# Reading an antibody interface on a Suillus DRBM domain

Target, a DRBM domain-containing protein from Suillus: MSRYTIALNNHYQSRRRLHAVTWAEVQSGPPHALSWTMTCKVEGEVISTATANQKGVAKEEAARIACERLGIN

Starting antibody Fv: VH: QVQLVQSGAEVKKPGASVKVSCKASGYDLTKKIIHWVRQAPGQGLEWMGETTPFLSKPTYNEKFKGKATMTRDTSTSTAYMELSSLRSEDTAVYYCTIEGGGGKGLEYWGQGTLVTVSS VL: DIVMTQTPLSLSVTPGQPASISCRSSQSLVDISGDNLLEWYLQKPGQSPKLLIYKASNRASGVPDRFSGSGSGTGFTLKISRVEAEDVGVYYCFQLFGETPTFGGGTKLEIK

The site spans the target's helical stretches around I6 to L18 and R69 to L70, the strand residues V42 and E45 to I47, and the tail from G71 to N73. At the start, CDR-H2 covers the hydrophobic group V42, I47 and L70, CDR-H3 reaches R15 and the tail, and the light chain meets N10 and Q13 to R15.

Antibody residues carry VH or VL and are numbered sequentially along each chain; all others belong to the target. Each candidate is compared with the parent, the best design so far. All structures and outcomes here are computed, and none has been measured.

## 1. Two swaps in CDR-H1

VH K31->R + VH I33->V ranks worse than the parent. Both positions lie at the fringe of the interface. The arginine grazes E68 as well as G71, while the shorter valine stays near L70 and G71 but loses a faint touch on H11. Such marginal contacts do little to explain the decline.

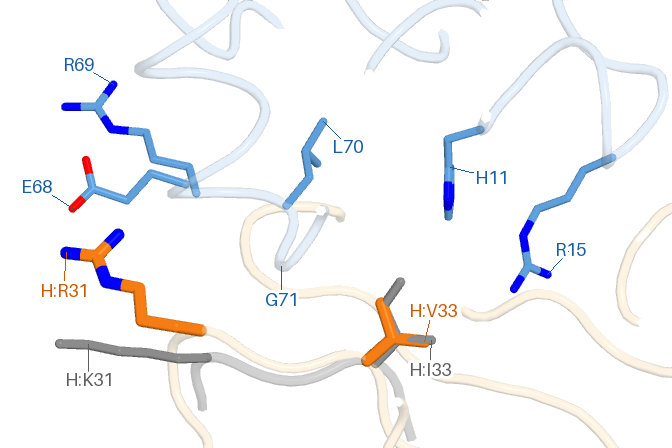
VH K31->R + VH I33->V near target H11, E68, L70 and G71, with old side chains gray, new ones orange and target residues blue. Only one of the repeated predictions is pictured each time, with dashes for its possible hydrogen bonds; the description keeps to bonds found in a majority of the models.

## 2. One swap in CDR-H2

With VH L55->G, the candidate ranks far worse. The leucine rests against V42, E45 and L70, and without it the model cannot place the antibody reliably. Glycine removes the hydrophobic side chain and frees the backbone, so both lost packing and a looser loop may contribute.

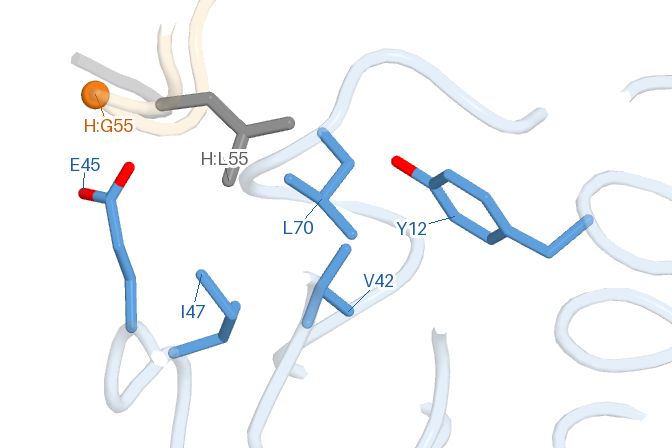
VH L55->G, laid onto the parent's pose, beside target V42, E45 and L70.

## 3. Two swaps in CDR-H2

VH T52->I + VH S56->R also ranks far worse, and its docking is uncertain. In the parent, VH T52 lies against L70, and VH S56 hydrogen-bonds to E45 through backbone and side chain. Arginine might seem a natural partner for glutamate, but it is probably too long to reproduce serine's close geometry. The larger isoleucine could equally be responsible.

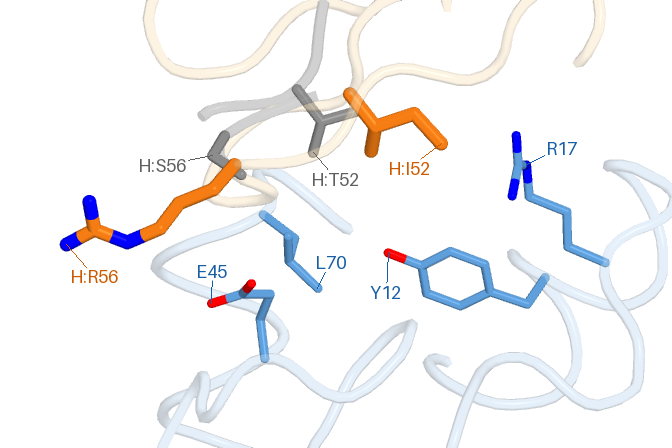
VH T52->I + VH S56->R near target E45 and L70.

## 4. Swaps in CDR-H3 and CDR-L1

VH E99->D + VL D31->N ranks better and becomes the parent. The shorter VH D99 loses the salt bridge to R15, and neutral VL N31 only brushes N10 and Q13, where aspartate hydrogen-bonded to N10. Nearby, VL I32 stops leaning on N10, and VL F97 shifts from S14 to Q13. The light chain may settle more comfortably, but the contacts, mostly losses, do not account for the gain.

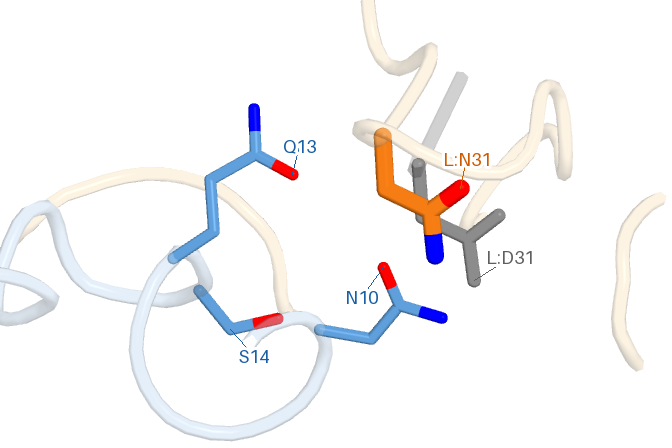
VL D31->N beside target N10, Q13 and S14.

## 5. Swaps in CDR-H2 and CDR-L3

The pair VH L55->F + VL E99->D ranks far worse. Phenylalanine keeps the leucine's partners and adds I47, while VL D99 sits more firmly against R16. Other contacts appear too, including a salt bridge from VH K31 to E68 and a backbone hydrogen bond from VL G98 to S14.

However, VH S56 loses its hydrogen bonds to E45. The bulky ring may displace its neighbor, though the two swaps cannot be separated. Added contacts do not guarantee a better design.

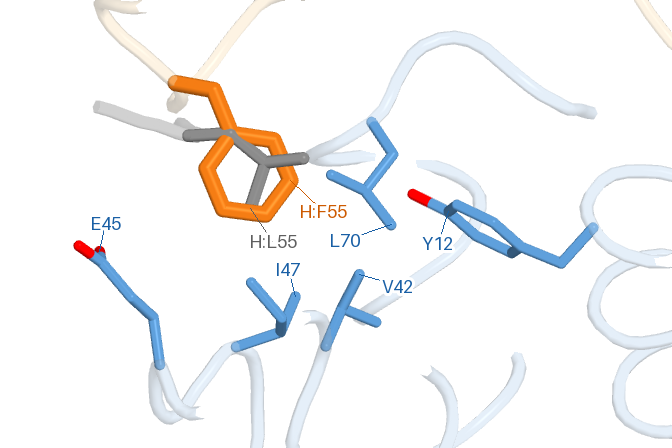
VH L55->F among target V42, E45, I47 and L70.

## 6. One swap in CDR-L1

VL I32->F ranks better, giving a new parent. The isoleucine lies against N9 and Q13. Phenylalanine keeps the Q13 contact, including a backbone hydrogen bond, and trades N9 for L18. Reaching this leucine plausibly gives the ring a more suitable, nonpolar partner, and here the gain belongs to a single swap.

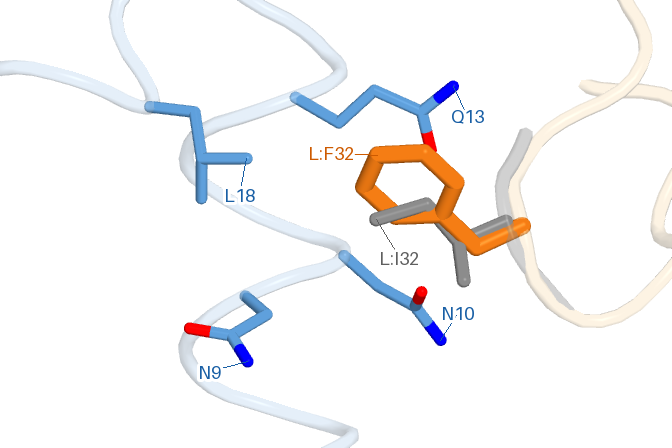
VL I32->F near target N9, Q13 and L18.

## 7. Two swaps in CDR-L1

For VL V30->A + VL F32->I, the ranking is worse. Valine and alanine alike only skim Q13. The restored isoleucine holds on to Q13 but falls short of L18, which agrees with candidate 6, although the alanine may also carry a cost.

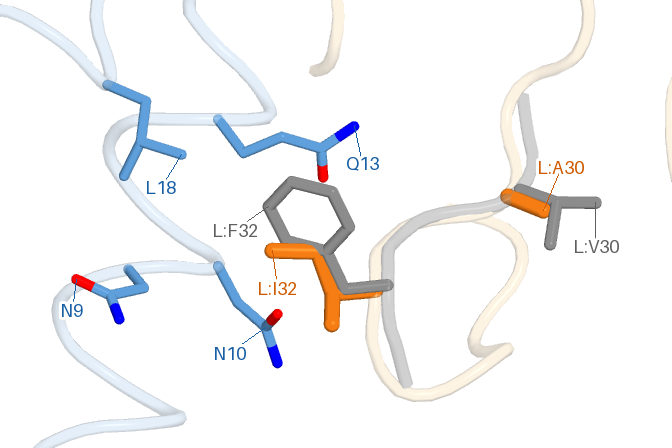
VL V30->A + VL F32->I near target Q13 and L18.

## 8. Swaps in CDR-H2 and CDR-L1

VH L55->S + VL F32->S ranks far worse than the parent, and no dependable binding arrangement emerges. Small polar side chains replace the leucine that meets V42 and L70 and the ring that meets Q13 and L18. This likely strips hydrophobic support from both chains at once, in unknown proportions.

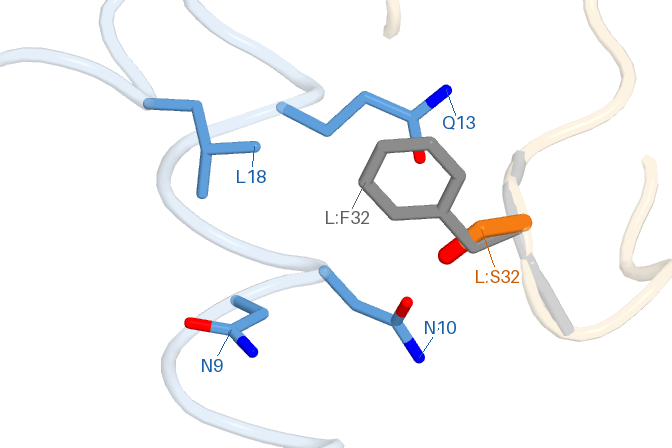
VL F32->S, laid onto the parent's pose, near target Q13 and L18.

## 9. Swaps in CDR-H2 and CDR-L1

Combining VH T59->I + VL L37->N yields a candidate that ranks better and takes over as parent. The threonine's hydrogen bond to R17 gives way to nonpolar contact, which arginine can offer along its hydrocarbon stem. VL position 37 stays at the edge of S14 with either residue. Meanwhile, VH D99 gains a salt bridge to R15. Either change in contact could help, and neither swap can claim the credit alone.

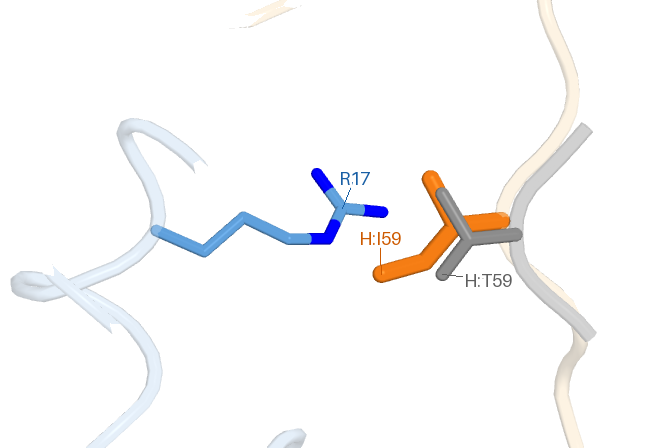
VH T59->I beside target R17.

## 10. Swaps in CDR-L1 and CDR-L3

VL F32->V + VL F97->L ranks far worse. The valine retains Q13 but misses L18. VL F97 spreads across Q13, S14 and R16, whereas leucine keeps only Q13 of these and adds a backbone hydrogen bond to R15. VL E99 also loses its hold on R16. The smaller side chains seem unable to cover the surface that the rings do.

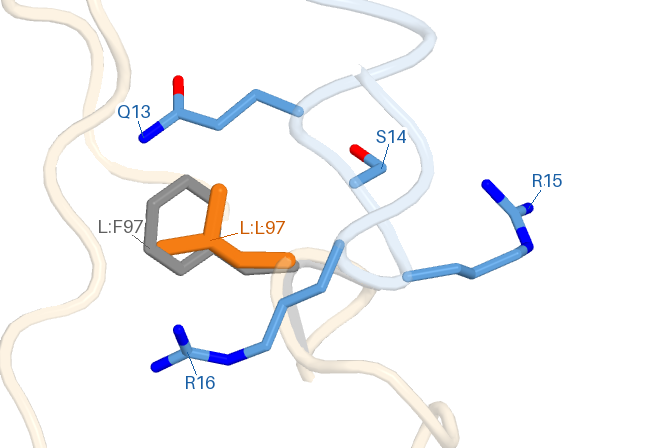
VL F97->L against target Q13, S14, R15 and R16.

## 11. Swaps in CDR-H2 and CDR-L1

The candidate carrying VH I59->T + VL S33->F ranks far worse. Threonine now hardly reaches R17. The new phenylalanine lies against I6 and N10 but gives up serine's hydrogen bond to N10. Its neighbor VL F32 loses both L18 and the backbone bond to Q13, and VH E50 loses its packing with R15. A second ring may push CDR-L1 out of position, though the threonine could share the blame.

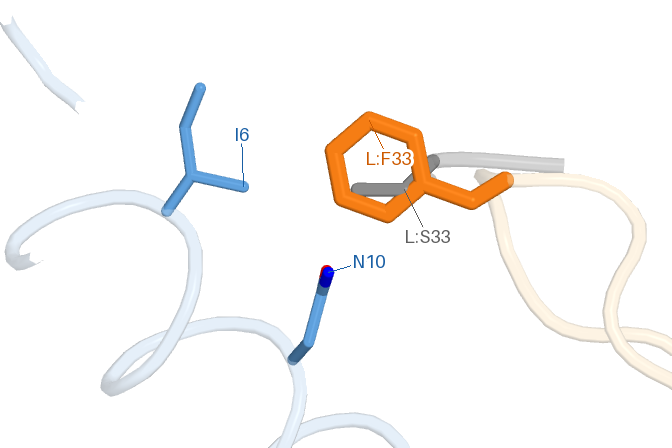
VL S33->F beside target I6 and N10.

## 12. One swap in CDR-H3

On its own, VH D99->R ranks worse. The salt bridge to R15 disappears, and the arginine finds no lasting partner on the target. VH G102 also loses its backbone hydrogen bond to I72. A long, positive side chain near R15 is probably repelled and may unsettle the loop.

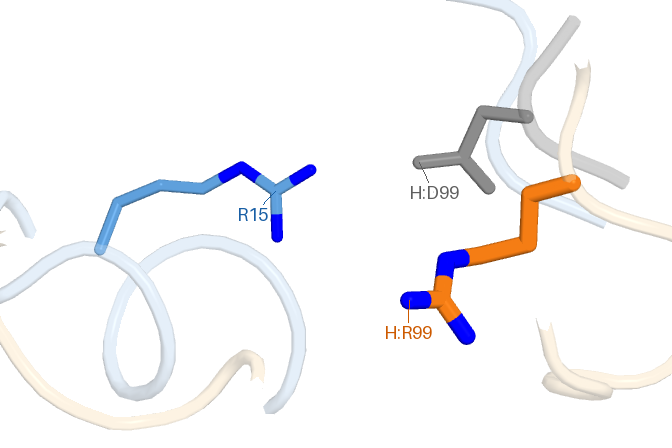
VH D99->R near target R15.

## 13. One swap in CDR-H2

VH F54->Q ranks about level with the parent, which is kept. Phenylalanine touches I47 and R69, and glutamine retains only R69. The contact with I47 therefore looks dispensable, and this position accepts at least one polar replacement.

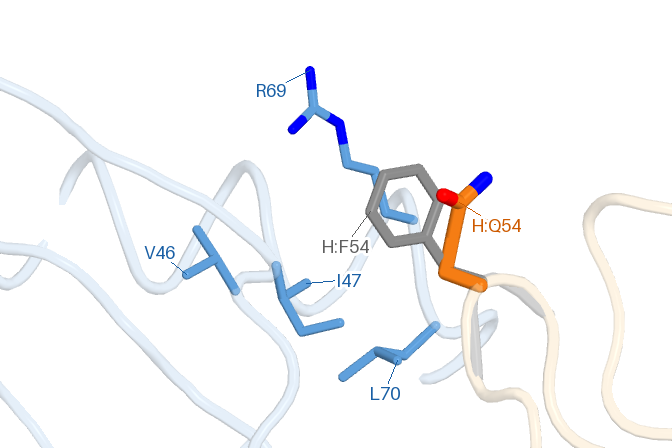
VH F54->Q near target I47 and R69.

## 14. Two swaps in CDR-L3

VL F97->L + VL G98->D ranks far worse. The leucine keeps S14 but lets go of Q13 and R16. Like the glycine, the aspartate merely skirts S14, R15 and R16, forming no salt bridge with either arginine. The shared leucine in candidates 10 and 14 suggests that the ring matters, but it is never replaced alone, and losing glycine could strain the loop.

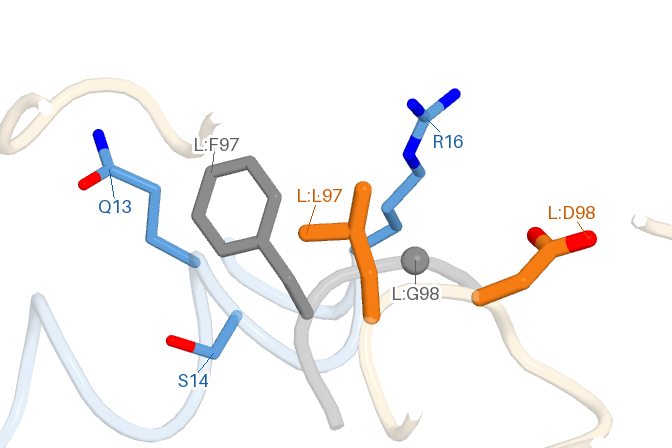
VL F97->L + VL G98->D near target Q13, S14 and R16.

## 15. One swap in CDR-L3

With VL E99->G, the design ranks worse. Glutamate lies along R16, while glycine makes only glancing contact with S14 and R16. VL F97 loses R16 as well, and packing against R15 passes from VH E50 to VH I59. The glutamate may help hold R16 where the ring can reach it.

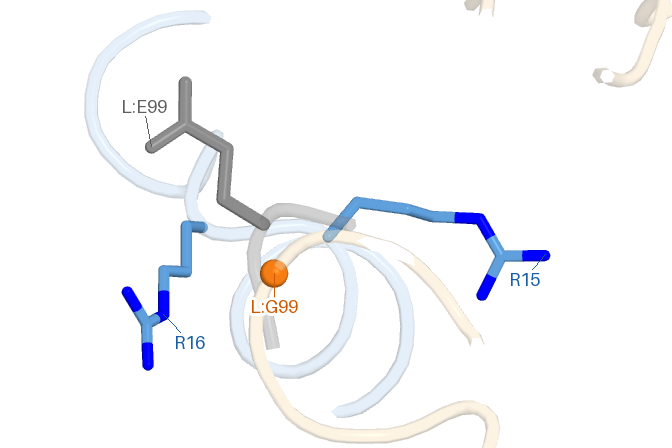
VL E99->G beside target R15 and R16.

## The resulting design

Candidate 9 is the best overall, ranking far better than the start with a confidently predicted interface. It carries VH T59->I + VH E99->D + VL D31->N + VL I32->F + VL L37->N.

Final sequences: VH: QVQLVQSGAEVKKPGASVKVSCKASGYDLTKKIIHWVRQAPGQGLEWMGETTPFLSKPIYNEKFKGKATMTRDTSTSTAYMELSSLRSEDTAVYYCTIDGGGGKGLEYWGQGTLVTVSS VL: DIVMTQTPLSLSVTPGQPASISCRSSQSLVNFSGDNNLEWYLQKPGQSPKLLIYKASNRASGVPDRFSGSGSGTGFTLKISRVEAEDVGVYYCFQLFGETPTFGGGTKLEIK

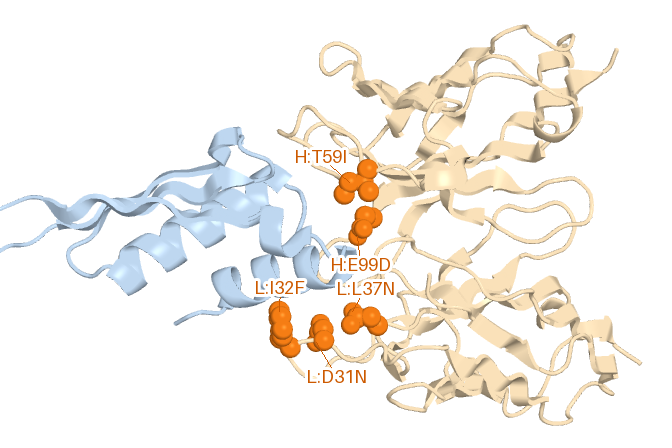
The whole final complex, with the target pale blue, the antibody pale orange and side chains that differ from the start as orange spheres.

## What this target wants

The predictions favor hydrophobic contact from both chains. At V42 and L70, they favor leucine at VH 55, flanked by VH T52 and by VH S56, whose small side chain hydrogen-bonds to E45. At Q13 and L18, they favor an aromatic ring at VL 32, beside a small polar VL S33 for N10. VL F97 covers Q13, S14 and R16, although the evidence for its ring comes from paired swaps.

Around the arginines, the preferred design offers both charge and packing: acidic VH E50 and VH D99 pair with R15, VL E99 lies along R16, and nonpolar VH I59 meets R17. VH 54 appears more forgiving, since glutamine serves about as well as phenylalanine.

The predictions argue against glycine at VH 55 or VL 99 and against arginine at VH 99. With less certainty, they also disfavor shrinking the light-chain rings, putting serine at VH 55, or adding bulk at VH 52, VH 55, VH 56 or VL 33, where new contacts can come at the expense of existing ones.